# A helical minibinder against the loops of a Sphingomonas DUF3828 protein

An isoleucine on a surface loop gave this site a hydrophobic centre amid charged neighbours, an arginine on one side and aspartates on the other. The target was a DUF3828 domain-containing protein from Sphingomonas, and its partner a 94-residue minibinder. All structures and outcomes described here were computed, and none was checked by experiment.

Target sequence: MRWRAASLLVAAGWLWAGVAPAAQQSAEDYVLSIYEVLPDSDWTKLHYAPKLDVLIRRDQACAKATRAICRLDFDPLCGCQDFAGDYRLESIRSLSATRVEVVIDNGGRQVITIDLEPLGARWAIADIHHKDVPSLVALLSRDVSKE

Starting binder sequence: DEEIRREFEEPLEKMSSELQYALYKFLRKVLKKGPEKFARLAEENLEEVKREFDEESVELMKKVLEKAAGFKREQLRVLLRIVRESHKRKARRR

Here is the predicted structure of the unmutated complex.
Amino acid sequence: MRWRAASLLVAAGWLWAGVAPAAQQSAEDYVLSIYEVLPDSDWTKLHYAPKLDVLIRRDQACAKATRAICRLDFDPLCGCQDFAGDYRLESIRSLSATRVEVVIDNGGRQVITIDLEPLGARWAIADIHHKDVPSLVALLSRDVSKE
Amino acid sequence: DEEIRREFEEPLEKMSSELQYALYKFLRKVLKKGPEKFARLAEENLEEVKREFDEESVELMKKVLEKAAGFKREQLRVLLRIVRESHKRKARRR
Repeated sequence: MRWRAASLLVAAGWLWAGVAPAAQQSAEDYVLSIYEVLPDSDWTKLHYAPKLDVLIRRDQACAKATRAICRLDFDPLCGCQDFAGDYRLESIRSLSATRVEVVIDNGGRQVITIDLEPLGARWAIADIHHKDVPSLVALLSRDVSKE
Repeated sequence: DEEIRREFEEPLEKMSSELQYALYKFLRKVLKKGPEKFARLAEENLEEVKREFDEESVELMKKVLEKAAGFKREQLRVLLRIVRESHKRKARRR
């Protein structure tokens, strides 16, 4: 008689269902979720890896203390000042498990590369690259005389 | 673009670097929230300026906000670029 074995299989199935979704999101799908709503988002509130998060906070503190632009004077997710109603996400593709290329059009074509790292149960943005800003980490690491 | 630059040249030259930064932040907020929100956001910006700056600065800000009232998105983008350039130039000399 094996009818009690079916109850054990149901219990095992529930344990696996409770673990899978967050641990299996790809970096590409994570980046897609950001860029689908980019014009309506606050880039300062995105989930950043510890090194980049510290650098962003330092630049924000510098701007607050000096009442001036210190390092960053654009939205680093787009390399832009604003989103007119012409923002379009053209493509997303994985360059590796942790590196994603994004192509947007926002008054011109822009190619952006996002580096990610795992942080807890989610992805975190570790660096951002575009043609005019080869590394956001490098830009925000610069010393400025007013500090 | 040249028309906007000439119209705002005098009040921007009179503004401190710090007041120009306040204007820069305001223009970015208007572009993010939408030009139709300009009047409400301008009122909020003036209240902040009143708390942090002297009366001459408040009057300069009022003048600039009155000149920019009714600007379309493209005109606001031009003004933002001009203010950003002016602020960075003045901040470097300070």

That isoleucine, target I69, was surrounded by Y21 and Y24 from binder helix 2 and by H87 and K88 from helix 5. Helix 5 also supplied salt bridges, from R84 and K88 to target D73 and from R73 and R77 to target D82. Each step mutated the binder, starting from the best design so far, and was judged against that design.

## 1. Y21M/H87Y

Y21M/H87Y ranked far lower than the starting design and was dropped. Binder Y21 had lain across target R67, A68 and I69, while H87 had touched the latter two and hydrogen-bonded to the I69 backbone. The variant could not be placed reliably on the target. Methionine lacks a flat ring and tyrosine moves the hydrogen-bond donor outward, so either may have spoiled the fit.

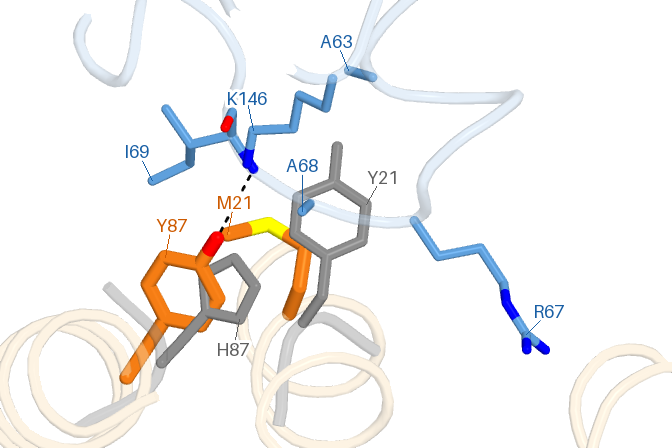
Y21M/H87Y beside target R67, A68 and I69, with old side chains gray, new ones orange and target residues blue. In every panel, a dashed line is a polar contact in that particular model; the text counts only contacts that most of the models share.

## 2. Y24F/A91V

Y24F/A91V was predicted to strengthen binding and became the best design so far. Losing the hydroxyl at binder position 24 removed a hydrogen bond to the backbone of target D73, but the ring stayed on I69 and now rested against D73 too. In helix 5, V91 grazed target A68, where alanine had made no lasting contact. The hydroxyl may not have repaid the cost of shedding its water, although neither mutation was tested alone.

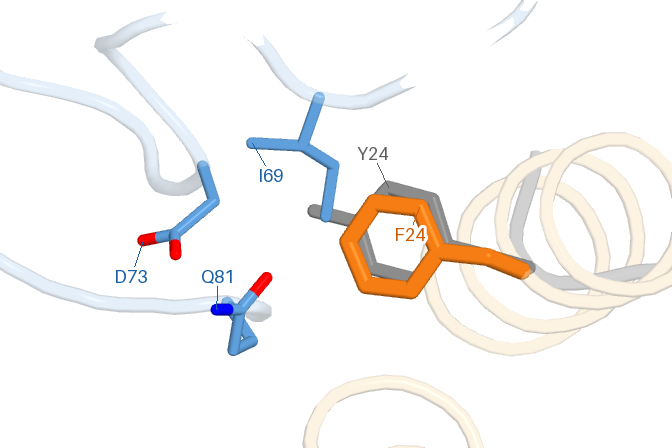
Y24F with target I69, D73 and Q81.

## 3. E43A/R84Q/S86V

E43A/R84Q/S86V ranked higher, and all three mutations were carried forward. Binder R84 had formed a salt bridge with target D73; glutamine instead hydrogen-bonded to both its side chain and its backbone. Binder R77 and K88 lost their packing against target D82 and I69, respectively. Paired hydrogen bonds may have suited this loop better than an exposed ion pair. However, A43 in helix 3 and V86 in helix 5, neither in steady contact, could have acted through the binder's fold.

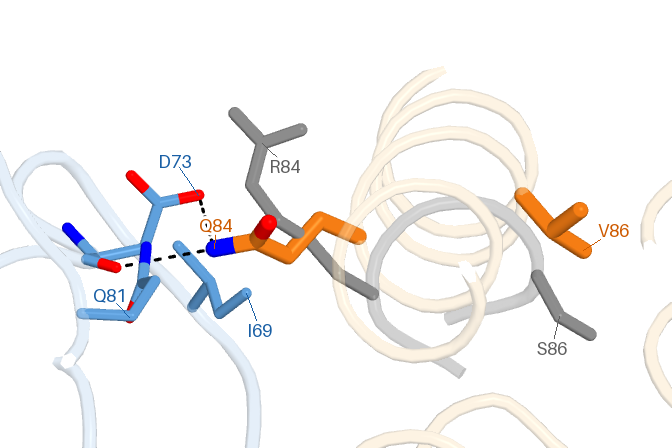
R84Q/S86V with target I69, D73 and Q81.

## 4. R73W/R94L

R73W/R94L was predicted to be very harmful and was not kept. Tryptophan at binder position 73 preserved packing against target A84 but gave up the salt bridge to D82. In the binder's tail, R94L removed a glancing contact with target T66. The lost ion pair was the likelier cause, and new packing between binder V91 and target K146 did not compensate.

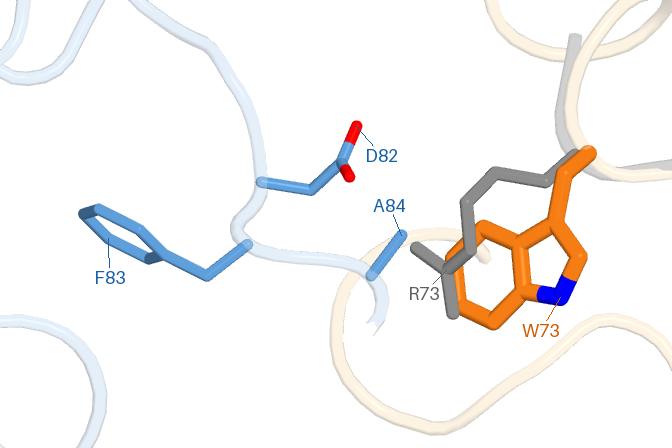
R73W with target D82, F83 and A84.

## 5. L31Y/R77Q

With L31Y/R77Q, the design ranked far lower and was set aside. Both positions had addressed target D82, L31 by packing from helix 2 and R77 by a salt bridge from helix 5. No dependable binding mode emerged. Crowding by the larger tyrosine and loss of the positive charge were both plausible reasons.

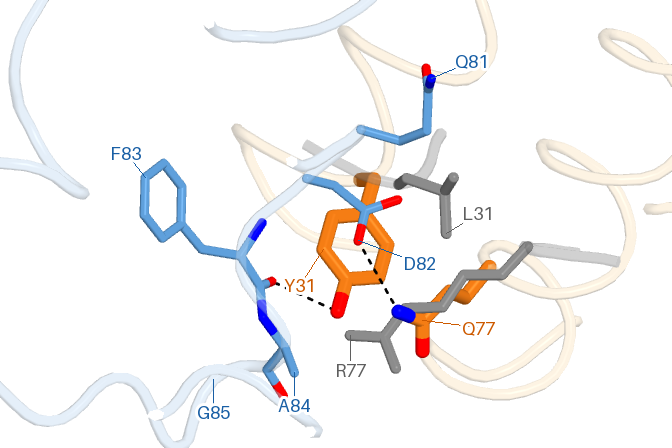
L31Y/R77Q with target Q81, D82, F83 and A84.

## 6. S17Q/K63E

S17Q/K63E was predicted to boost binding, and this variant became the best design so far. In binder helix 2, S17 had only brushed target R67. The longer glutamine hydrogen-bonded to the target's T66 backbone and to K146, and lay against A68. Its amide, both donor and acceptor, seemed well matched to these partners. Position 63 in helix 4 had no steady contact before or after, though its charge reversal may also have contributed.

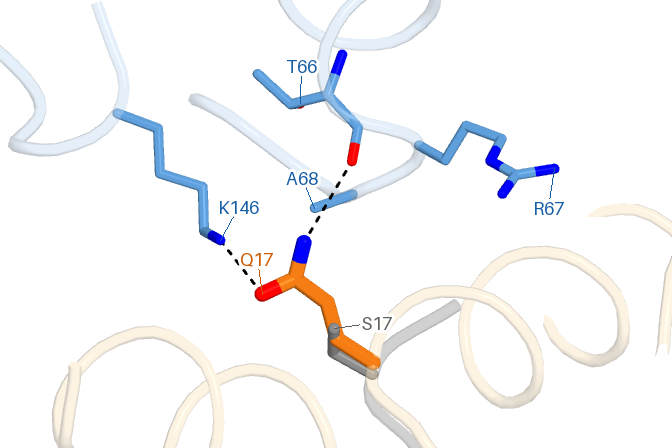
S17Q with target T66, R67, A68 and K146.

## 7. Q17N/V91E

The Q17N/V91E variant was predicted to bind more weakly and was discarded. Asparagine, one methylene shorter, lost the glutamine's contacts and merely skimmed target R67. Binder E91 replaced the valine's packing against target K146 with a salt bridge, and binder R94 no longer sat near that like charge. These apparent electrostatic gains were not enough, suggesting that reach at position 17 mattered.

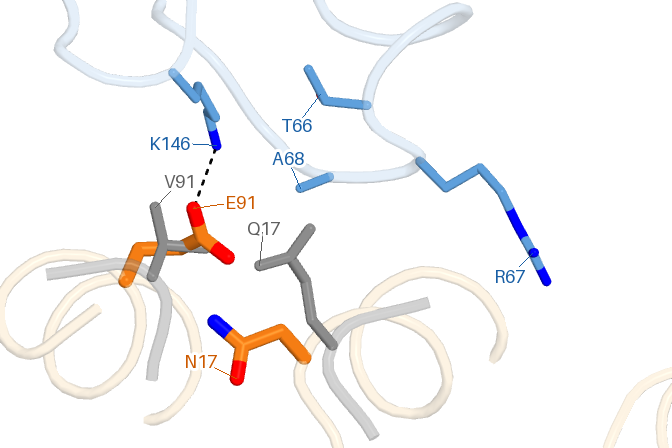
Q17N/V91E with target T66, R67, A68 and K146.

## 8. Q17S/Q84R

Q17S/Q84R, which restored two starting residues, ranked far lower, so both glutamines stayed. Serine forfeited the contacts with target T66, A68 and K146, while arginine traded the hydrogen bonds at target D73 for packing and a salt bridge. Because the other earlier mutations remained, this supported the glutamines as a pair without dividing the credit between them.

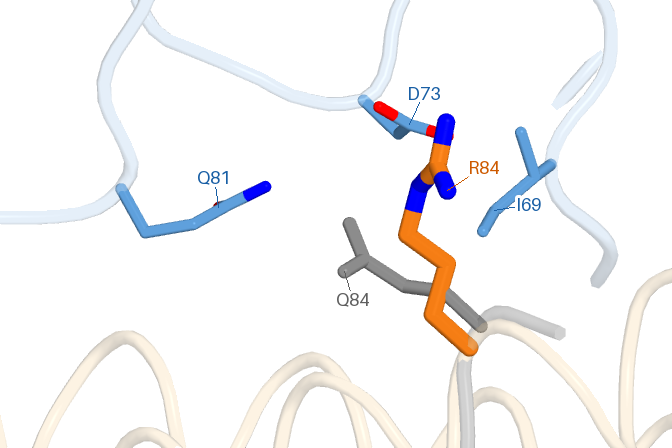
Q84R with target I69, D73 and Q81.

## 9. F24L/R77W/H87W

F24L/R77W/H87W was predicted to diminish binding sharply and was rejected. Binder F24 and H87 had flanked target I69, and R77 had paired with target D82. The variant had no trustworthy pose from which to read new contacts. Reshaping the cluster around the isoleucine while removing a salt bridge probably disturbed both parts of the site.

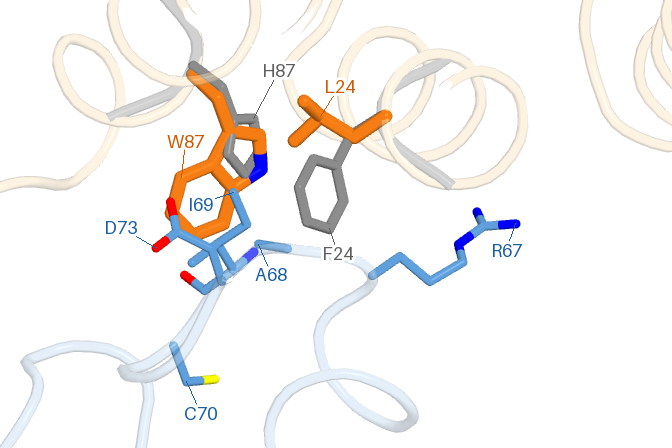
H87W/F24L laid onto the earlier design's pose, with target A68, I69 and D73.

## 10. K32S/R77K

K32S/R77K ranked far lower, leaving the best design so far unchanged. The contacts did not explain this. Binder K77 retained the salt bridge to target D82 and added packing. Binder K32, initially hydrogen-bonded to the target backbone at P39 and S41, had no stable contact by this stage, and serine made none. Arginine's broad guanidinium may have held the carboxylate better, but an effect of K32S could not be excluded.

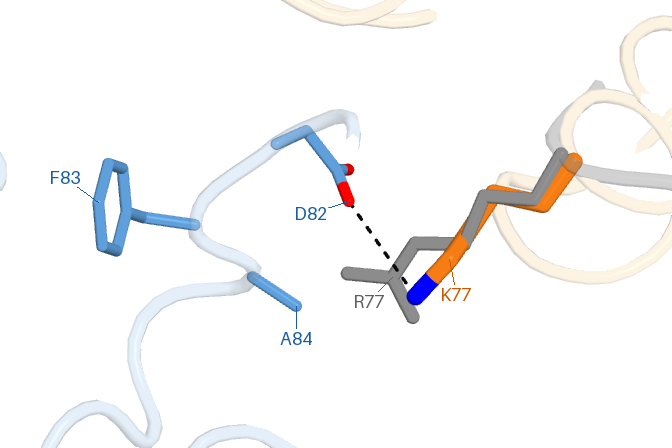
R77K with target D82, F83 and A84.

## 11. Q17E/H87F

Q17E/H87F was predicted to weaken binding greatly and was dropped. No convincing complex was obtained. Both mutations roughly preserved shape but removed side-chain hydrogen-bond donors, at positions that had bonded to the target backbone at T66 and I69. Shape alone was apparently insufficient at one or both.

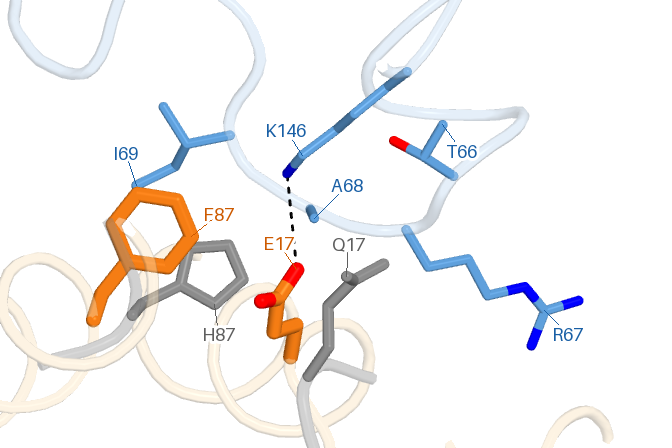
Q17E/H87F with target T66, A68, I69 and K146.

## 12. E18H/Y21R/R28K

E18H/Y21R/R28K, all in helix 2, ranked far lower and went no further. Binder E18 and Y21 had both leaned on target R67, whereas R28 had made only marginal contact with target D73 and Q81. The variant's placement was uncertain. Removing an acid and installing an arginine beside R67 could have caused repulsion, on top of losing the tyrosine's packing.

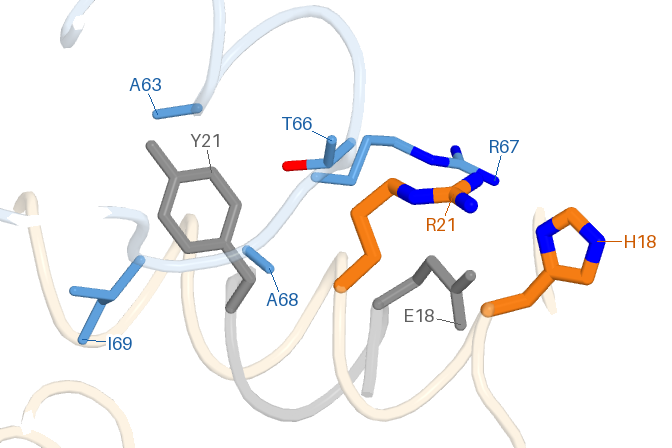
Y21R/E18H laid onto the earlier design's pose, with target T66, R67, A68 and I69.

## 13. H87L/K88M

H87L/K88M was predicted to be highly harmful and was not retained. The variant found no well-defined position on the target. Leucine could not reproduce the histidine's hydrogen bond to the backbone of target I69, nor methionine the lysine's salt bridge to target D73. Hydrophobic bulk seemed a poor substitute for these polar interactions.

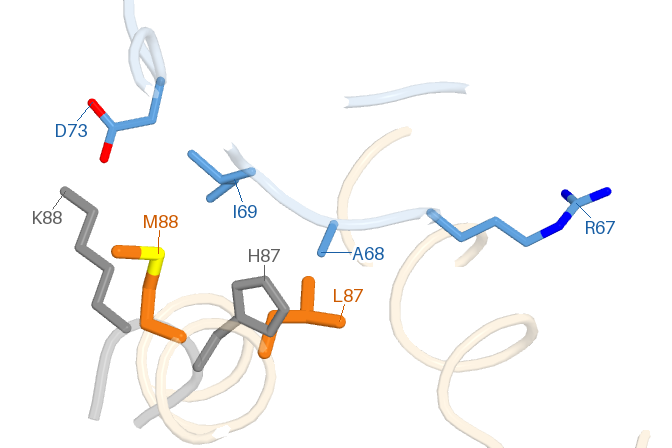
H87L/K88M with target A68, I69 and D73.

## 14. E18M/K32F/L80M

After E18M/K32F/L80M, the design ranked far lower and was set aside. Binder E18 had rested on target R67 and binder L80 on target Q81, while K32 had lacked a steady partner. Without a reliable model of the new complex, the cause stayed unclear. Loss of negative charge near R67, shared with step 12, was one possibility.

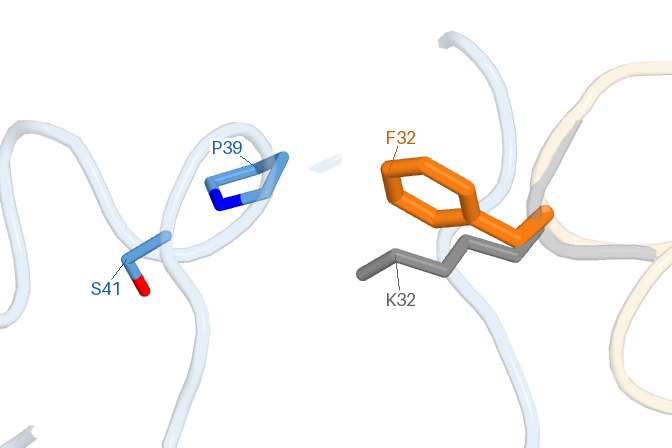
K32F laid onto the earlier design's pose, with target P39 and S41.

## 15. Q17E/K32E/K88T

The Q17E/K32E/K88T variant was predicted to bind far more weakly and was rejected. It gave no credible binding geometry. The mutations removed the amide that had bonded to target T66 and K146, and the lysine that had paired with target D73. They also made the binder considerably more negative, which may have been unfavorable opposite the target's aspartates.

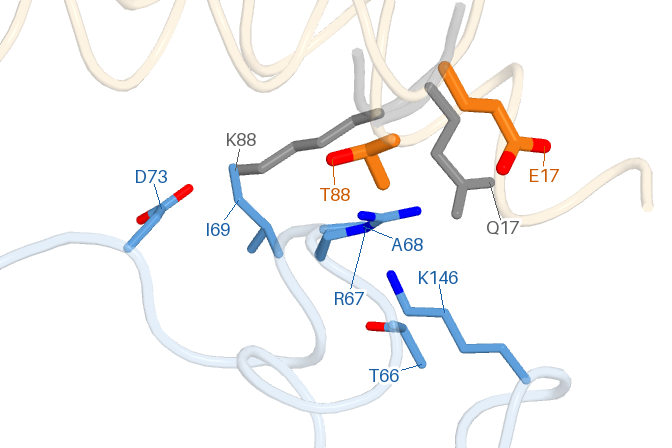
Q17E/K88T with target T66, I69, D73 and K146.

## What the target wanted from a binder

The overall best design came from step 6 and carried S17Q/Y24F/E43A/K63E/R84Q/S86V/A91V. It ranked far higher than the start, and its interface was predicted with confidence.

Final binder sequence: DEEIRREFEEPLEKMSQELQYALFKFLRKVLKKGPEKFARLAAENLEEVKREFDEESVELMKEVLEKAAGFKREQLRVLLRIVQEVHKRKVRRR

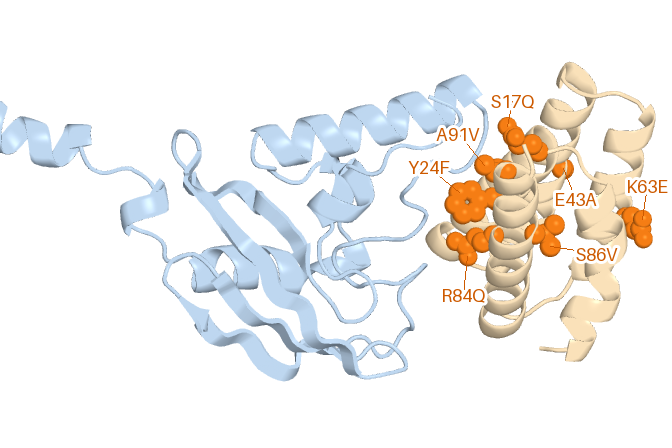
The whole final complex, with the target pale blue, the binder pale orange and side chains that differ from the start as orange spheres.

The predictions favored a cluster of rings around target I69: binder Y21, F24 and H87, with the histidine also bonding to the target backbone. Beside it, they favored glutamines at binder positions 17 and 84, neutral amides long enough to reach target T66 and K146 in the first case and D73 in the second.

Complementary charges completed the favored interface. Binder R73 and R77 paired with target D82, binder K88 with target D73, and E52 of binder helix 3 with target R67. Binder E18, L31 and L80 packed against target R67, D82 and Q81, respectively.

The predictions disfavored variants that shortened or acidified binder Q17, replaced E18, Y21 or H87, or altered R73, R77 or K88, even when lysine stood in for R77. Since mutations always came in groups, each preference remained an inference. New salt bridges did not guarantee a higher rank, and the favored design paired its charges with hydrogen bonds to the backbone of the target.